The target is the proteinase inhibitor from Dickeya chrysanthemi: SSLRLPSAAELSGQWVLSGAEQHCDIRLNTDVLDGTTWKLAGDTACLQKLLPEAPVGWRPTPDGLTLTQADGSAVAFFSRNRDRYEHKLVDGSVRTLKKKA

The starting design is a minibinder of 92 residues: GELRELNYIRLEVEGRLFEAYVQYEGGKIVYIYVPPGASKALIKKAVRVVIEKFLAYLRGEESDFRPADVEPEQVEELRKAAEKLRRKLRSQ

Folding the sequences together gives this model.
Amino acid sequence: SSLRLPSAAELSGQWVLSGAEQHCDIRLNTDVLDGTTWKLAGDTACLQKLLPEAPVGWRPTPDGLTLTQADGSAVAFFSRNRDRYEHKLVDGSVRTLKKKA
Amino acid sequence: GELRELNYIRLEVEGRLFEAYVQYEGGKIVYIYVPPGASKALIKKAVRVVIEKFLAYLRGEESDFRPADVEPEQVEELRKAAEKLRRKLRSQ
Repeated sequence: SSLRLPSAAELSGQWVLSGAEQHCDIRLNTDVLDGTTWKLAGDTACLQKLLPEAPVGWRPTPDGLTLTQADGSAVAFFSRNRDRYEHKLVDGSVRTLKKKA
Repeated sequence: GELRELNYIRLEVEGRLFEAYVQYEGGKIVYIYVPPGASKALIKKAVRVVIEKFLAYLRGEESDFRPADVEPEQVEELRKAAEKLRRKLRSQ
């Protein structure tokens, strides 16, 4: 069966990016960054500890969401597993996105 | 709203991350998200990989493609982004 592509409004809000012993608060906004990519707000220094580059944008995907650079290019693909979204780095460590209640 | 079934894939080509939506009928790429500064050659290579993977998917082979239901408004936004990319590539 097909996966439904969620809207940005559906996934927008306050989220936490976690990995190892670090937690970064982020906001997935519905303000458009470029085309089909929306703005992400968060502490750059925190985000750079968890991902190869600090994202400034995001978009929904059928199987999760993508965090992006300013030009919309992907920094990390996150796959949905129930209420959390997971990204595995090259070294095998896992990063998790979870929406705050 | 009427949903349109597309097929979605995430892939890595030469160490760079790409995403693509492919229309089931005819195997046409609706949109491909490209990394910044990707050369025309790299983009063409990524398109070839997407097409080859999509053909394997249609033959029933193991694939990373996922069927996706996309609202007409979202399809239209993808098409607008695709046209913008094509214009950028033509202008160099």

The site is built largely from loops. The binder's fourth strand pairs, backbone to backbone, with target Leu3 and Leu5, while binder Tyr8, Tyr21 and Ala68 gather around target Pro62. Salt bridges link binder Arg10, Glu19 and Lys84 to target Asp63, Arg59 and Asp34, respectively. Nothing here has been measured; the structures and all effects on binding are computed.

## Variant 1: Arg10 and Gln74

Should the binder carry lysine in place of Arg10 and tryptophan in place of Gln74, its affinity is predicted to fall. Lysine keeps the salt bridge to target Asp63 but leaves Phe77. Tryptophan reaches target Thr36, Trp38 and Arg59, at the cost of glutamine's hydrogen bonds to the backbone of Leu5 and Pro6. The binder shifts, and its Glu19 loses the bridge to target Arg59. Either edit could be responsible, and neither is kept.

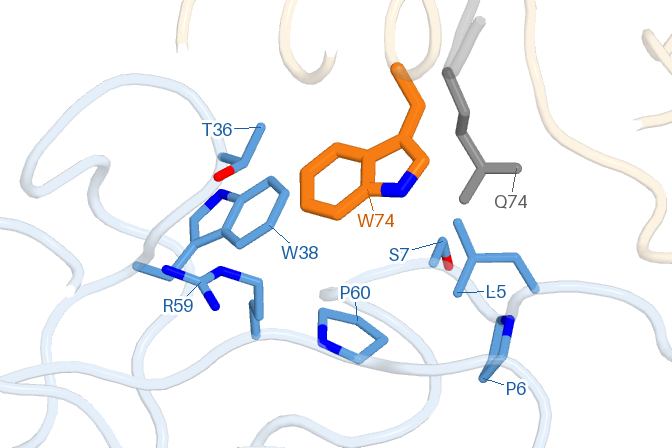
Tryptophan in place of Gln74, with the old side chain gray, the new one orange, and target residues including Leu5, Thr36, Trp38 and Arg59 blue. These views use one predicted model apiece and draw its polar contacts as dashes; some don't hold up in repeat predictions, and the text doesn't count them.

## Variant 2: Pro35

With phenylalanine in place of Pro35, interaction with the target is predicted to be favoured. The proline, on the third strand, only grazes target Ser73, whereas the phenyl ring lies against target Thr36. Binder Tyr33 gives up its hydrogen bond to that threonine, so the added nonpolar contact seems to outweigh the loss. This becomes the running best.

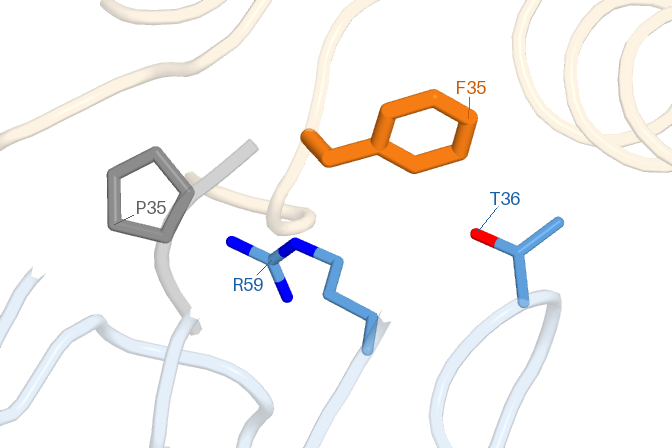
Phenylalanine in place of Pro35 near target Thr36 and Arg59, with the old binder laid onto the new pose.

## Variant 3: Gln74

Within the binder, isoleucine in place of Gln74 leaves the predicted affinity about where it was. From the second helix, glutamine rests against target Leu5 and hydrogen-bonds to the backbone there. Isoleucine cannot make those bonds and touches target Ser7 instead, while binder Lys84 regains its bridge to target Asp34. The glutamine's contacts appear replaceable, but the running best stands.

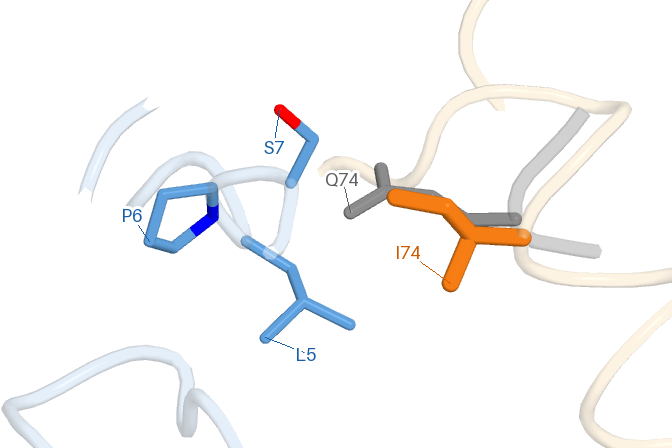
Isoleucine in place of Gln74, beside target Leu5, Pro6 and Ser7.

## Variant 4: Arg10

The variant with leucine in place of Arg10 is expected to bind about as well as the running best. This first-strand position loses its salt bridge to target Asp63 but stays against Phe77, a natural partner for leucine. Binder Leu17 and Glu19 come off that ring, and Glu19 gains a hydrogen bond to target Thr61. The positive charge looks dispensable, although the edit is not carried forward.

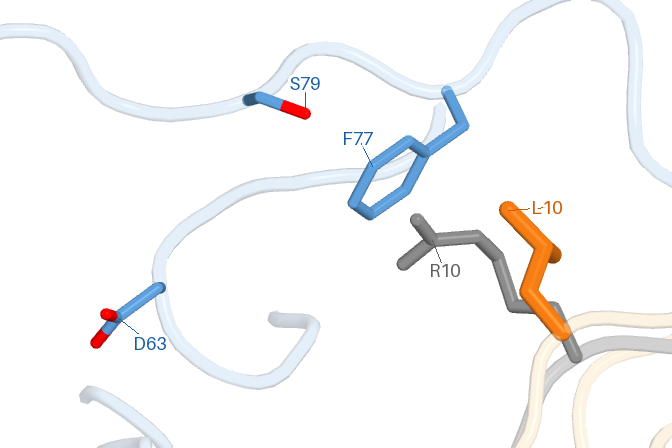
Leucine in place of Arg10, with target Asp63, Phe77 and Ser79.

## Variant 5: Arg16

Lysine in place of Arg16 registers as a possible neutral edit for predicted affinity. In the running best, this second-strand arginine pairs with target Asp71; the shorter lysine finds no lasting partner. New contacts elsewhere, including a backbone hydrogen bond between binder Pro36 and target Ser73, may compensate, or the bridge may simply be worth little. Arginine stays.

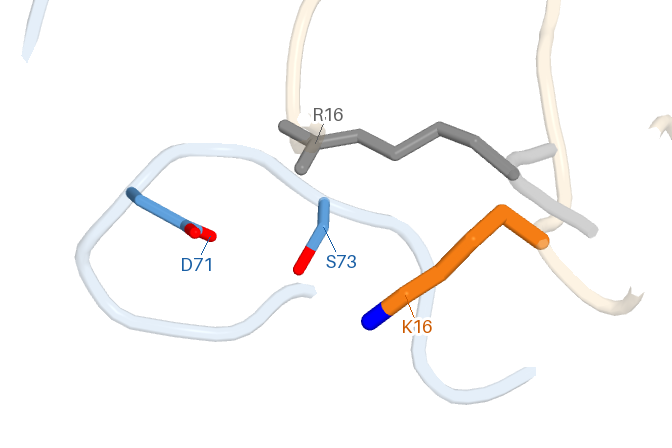
Lysine in place of Arg16, with target Asp71 and Ser73.

## Variant 6: Ile32

Should the binder carry serine in place of Ile32, its predicted affinity drops steeply. The isoleucine, on the third strand, has no steady contact with the target, yet without it the binder cannot be placed with confidence. Interface contacts do not explain this. A branched hydrophobic residue may be supporting the binder's own fold in a way that small, polar serine cannot. The edit is dropped.

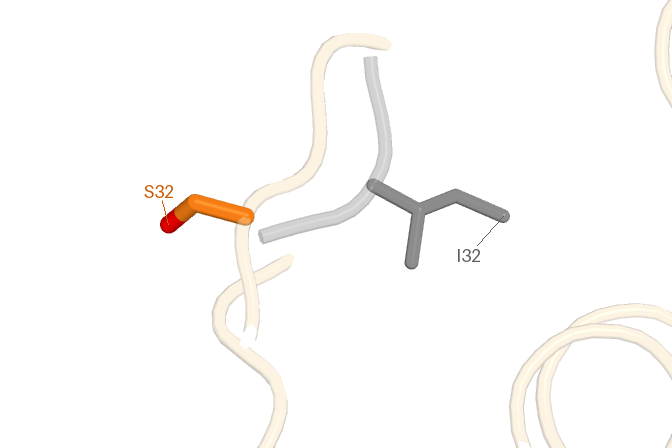
Serine in place of Ile32, with no target residue near enough to be drawn.

## Variant 7: Asp69

With tryptophan in place of Asp69, the modelled interaction is strongly disfavoured. Asp69 sits in the fourth strand and pairs through its backbone with target Leu3 and Leu5. The variant has no reliable docked arrangement to inspect, but a bulky, rigid indole could plausibly keep the two backbones from lining up. Aspartate is retained.

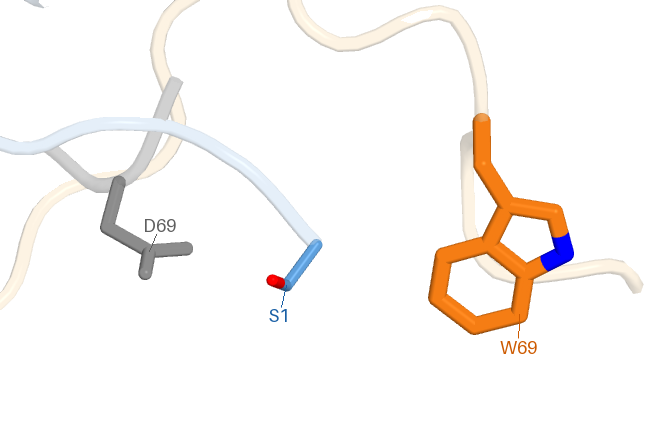
Tryptophan in place of Asp69 near target Ser1, with the old binder superposed on the new pose.

## Variant 8: Pro36

Threonine in place of Pro36 does not appreciably alter the binder's computed affinity. The loop proline rests on target Gly72, while threonine merely brushes Asp71 and Ser73. Other contacts appear, among them binder Leu78 against target Thr36. The proline's ring does not seem essential to this loop, but the running best is unchanged.

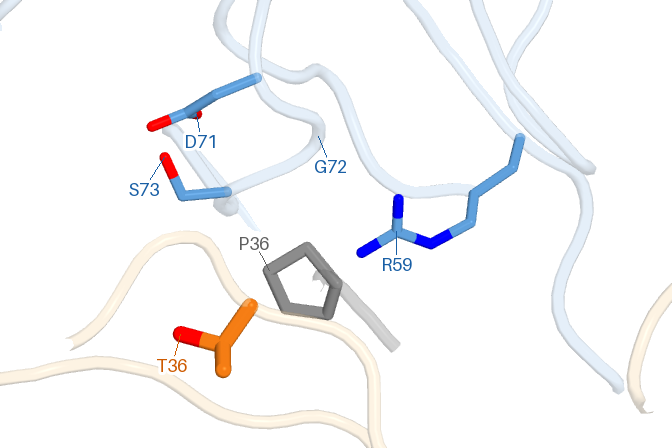
Threonine in place of Pro36, with target Arg59, Asp71, Gly72 and Ser73.

## Variant 9: Tyr8 and Leu17

The variant with threonine in place of Tyr8 and tryptophan in place of Leu17 is expected to bind far less avidly than the running best. Tyr8, on the first strand, covers target Thr61 and Pro62, and Leu17, on the second, meets target Ala74 and Phe77. No convincing complex emerges after the edits. Lost aromatic packing, crowding by the tryptophan, or both could account for that, and both edits are discarded.

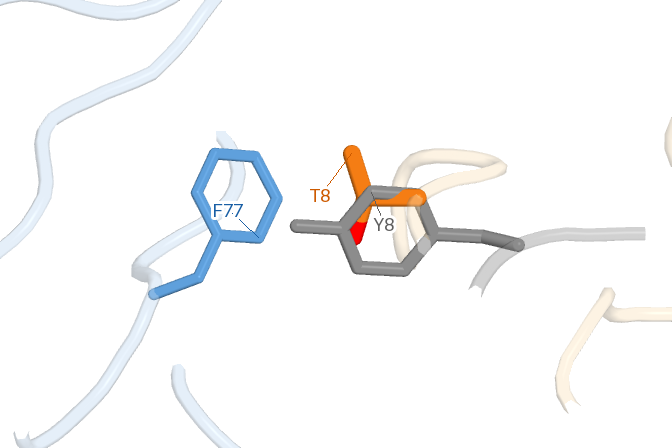
Threonine in place of Tyr8, with target Phe77 drawn and the old binder laid onto the new pose.

## Variant 10: Glu5 and Arg16

For threonine in place of Glu5 and glutamine in place of Arg16, the prediction suggests little change in affinity. Binder Glu5, on the first strand, hydrogen-bonds to target Ser2, and Arg16 pairs with target Asp71; neither replacement holds a contact. Binder Arg10 and Pro36 pick up hydrogen bonds elsewhere. Once again the bridge to Asp71 appears expendable. Neither edit is adopted.

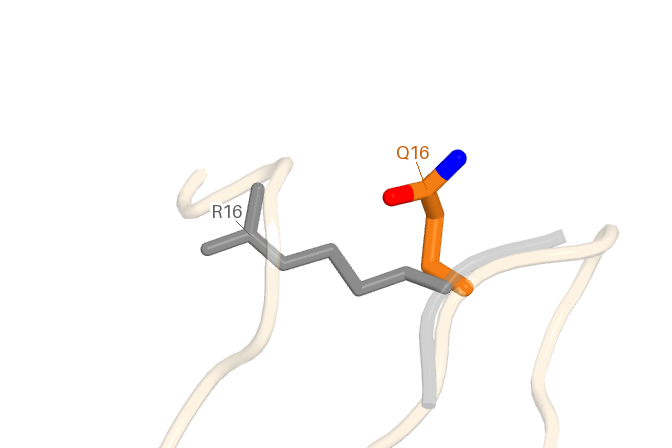
Glutamine in place of Arg16, with the old binder overlaid on the new pose and no target residue close enough to show.

## Variant 11: Arg10

Should the binder carry phenylalanine in place of Arg10, its affinity is predicted to fall sharply. Arginine engages target Asp63 and Phe77, but with phenylalanine the binder's placement becomes uncertain. Since leucine is tolerated here, lost charge alone is an unlikely cause. More probably the broad, stiff ring does not fit where an aliphatic chain does. Arg10 remains.

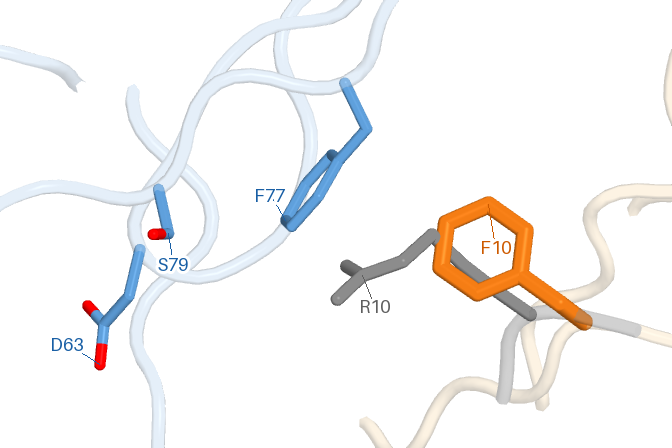
Phenylalanine in place of Arg10, with target Asp63, Phe77 and Ser79.

## Variant 12: Pro36

With asparagine in place of Pro36, the predicted interaction is essentially unaffected. Contact with target Gly72 gives way to a glancing touch on Ser73, while binder Tyr33 and Leu78 engage target Thr36. As with threonine, a small polar residue seems to be accommodated in this loop without contributing much. Proline stays.

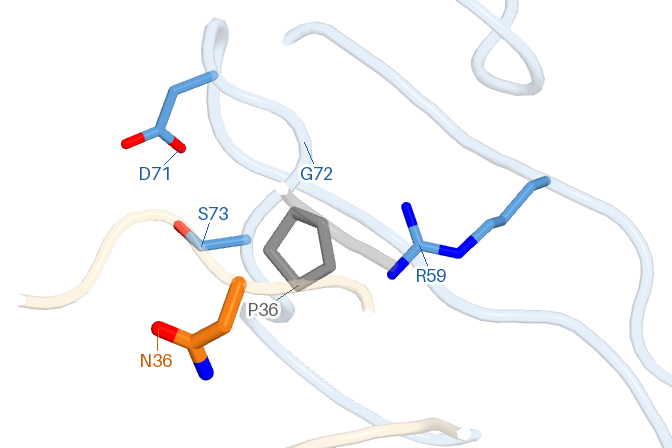
Asparagine in place of Pro36, near target Arg59, Asp71, Gly72 and Ser73.

## Variant 13: Leu78 and Arg86

Within the binder, phenylalanine in place of Leu78 together with alanine in place of Arg86 increases the predicted affinity. Both lie on the second helix. Leucine scarcely reaches target Thr36, whereas the larger ring settles against both Thr36 and Leu5, and binder Lys84 again bridges to target Asp34. Position 86 has no steady target contact before or after. The added hydrophobic packing is the more obvious explanation, but the edits are not tested apart, so neither can take the credit. Both join Phe35 in the new running best.

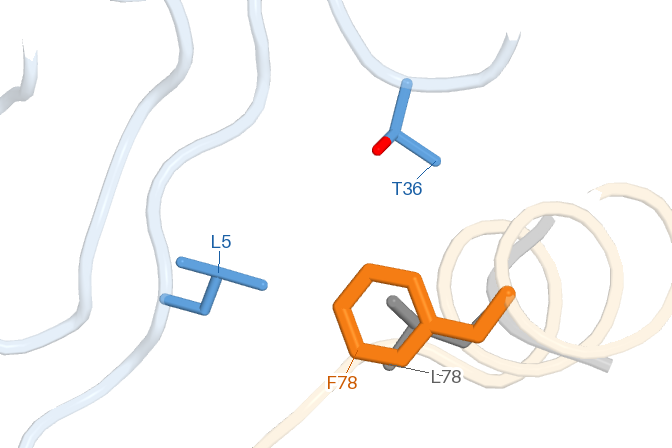
Phenylalanine in place of Leu78, with target Leu5 and Thr36.

## Variant 14: Pro36 and Asp69

The variant with threonine in place of Pro36 and methionine in place of Asp69 is expected to bind about as well as the running best. Threonine again makes only light contact, where proline rests on target Gly72 and Ser73. Methionine preserves the backbone pairing with target Leu3 and Leu5 and adds packing against Arg4, although binder Pro67 loses its backbone bond to Leu3. Position 69 apparently accepts a flexible, uncharged chain more readily than an indole. The pair is not kept.

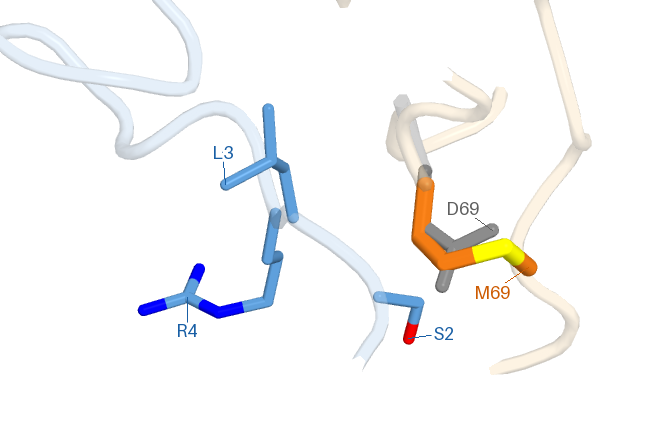
Methionine in place of Asp69, alongside target Ser2, Leu3 and Arg4.

## Variant 15: Tyr8 and Asp69

Valine in place of Tyr8 with threonine in place of Asp69 points to a large possible loss of predicted affinity. Threonine maintains the strand pairing and adds contacts with target Ser2 and Arg4. Valine still touches target Pro62 but no longer Thr61, and binder Phe35 and Phe78 both come away from target Thr36. Both variants that shrink Tyr8 fare very poorly, which suggests that its ring matters, though each carries a second edit. The running best holds.

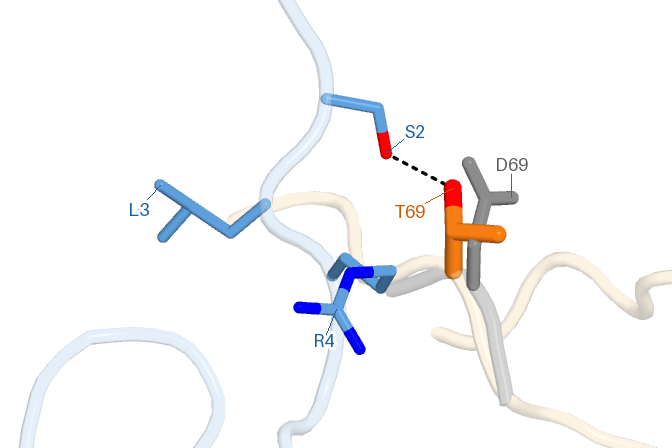
Threonine in place of Asp69, alongside target Ser2, Leu3 and Arg4.

## Variant 16: Phe35 and Ala68

Should the binder carry lysine in place of Phe35 and asparagine in place of Ala68, its modelled affinity falls. Lysine trades the ring's packing on target Thr36 for hydrogen bonds to Thr36 and Thr37, but brings its positive charge close to target Arg59. Asparagine, on the fourth strand, keeps target Pro62 and adds Leu3, while neighbouring binder Pro67 loses its backbone bond to that leucine. Charge repulsion and frayed strand pairing are both plausible causes. Neither edit goes forward.

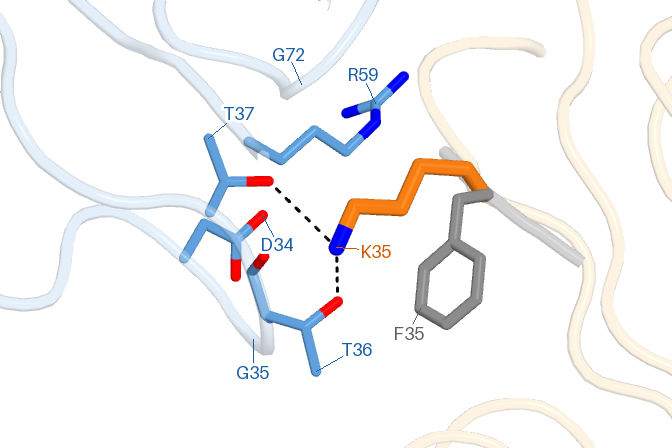
Lysine in place of Phe35, with target residues including Asp34, Thr36, Thr37 and Arg59.

## Variant 17: Arg66

With isoleucine in place of Arg66, interaction with the target is predicted to be favoured. In the running best, this fourth-strand arginine forms a salt bridge with target Asp63. Isoleucine instead fits against both Asp63 and target Leu3. A beta-branched side chain suits a strand, and covering the leucine may be worth more than an ion pair that must compete with water. The edit is kept.

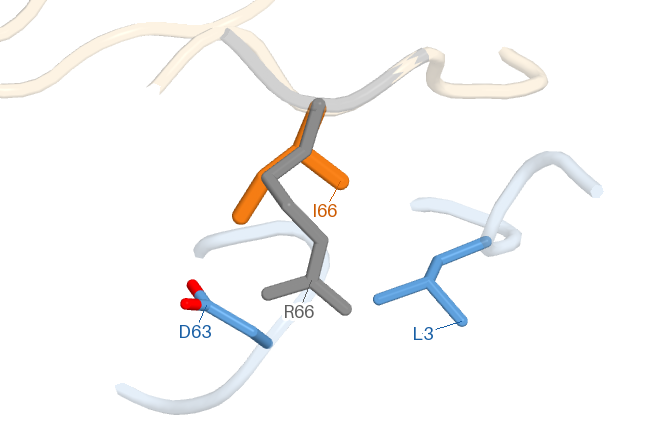
Isoleucine in place of Arg66, with target Leu3 and Asp63.

## The final design

The best design overall carries Phe35, Ile66, Phe78 and Ala86. It is predicted to bind far better than the starting design, and its interface is modelled with confidence.

Its sequence is: GELRELNYIRLEVEGRLFEAYVQYEGGKIVYIYVFPGASKALIKKAVRVVIEKFLAYLRGEESDFIPADVEPEQVEEFRKAAEKLARKLRSQ

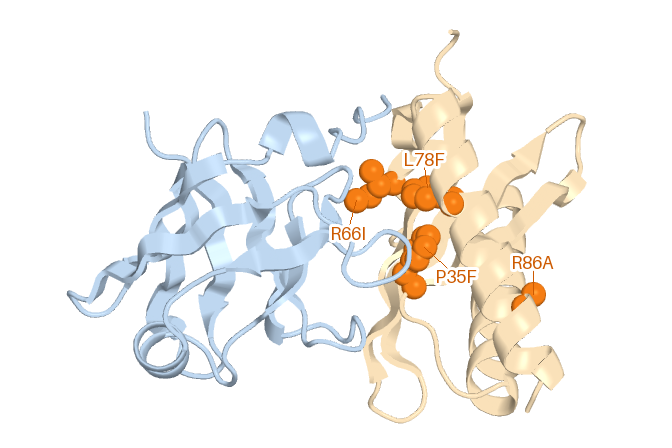
The whole final complex, with the target pale blue, the binder pale orange, and the side chains that differ from the start as orange spheres.

## What this target wants

The predictions favour a binder strand that pairs with the target's amino-terminal segment, through the backbones of binder Pro67 and Asp69, with nonpolar side chains around it. Binder Ile66 covers target Leu3, and binder Tyr21, Val70 and Phe78 surround target Leu5. They also favour aromatic rings against target Thr36, most clearly at binder position 35 and probably at 78, and a retained binder Tyr8 over target Thr61 and Pro62.

Among the polar contacts, the final design keeps binder Glu19 paired with target Arg59 and binder Lys84 with target Asp34, though neither is tested directly. Elsewhere on the binder there is latitude: position 10 takes arginine or leucine against target Phe77, position 74 takes glutamine or isoleucine, and positions 16 and 36 tolerate the polar replacements tried.

The predictions argue against phenylalanine at binder position 10, tryptophan at 69, and serine at 32, even though Ile32 makes no steady contact with the target. Less certainly, because the evidence comes from paired edits, they also discourage a small residue at 8, tryptophan at 17 or 74, and a positive charge at 35 beside target Arg59.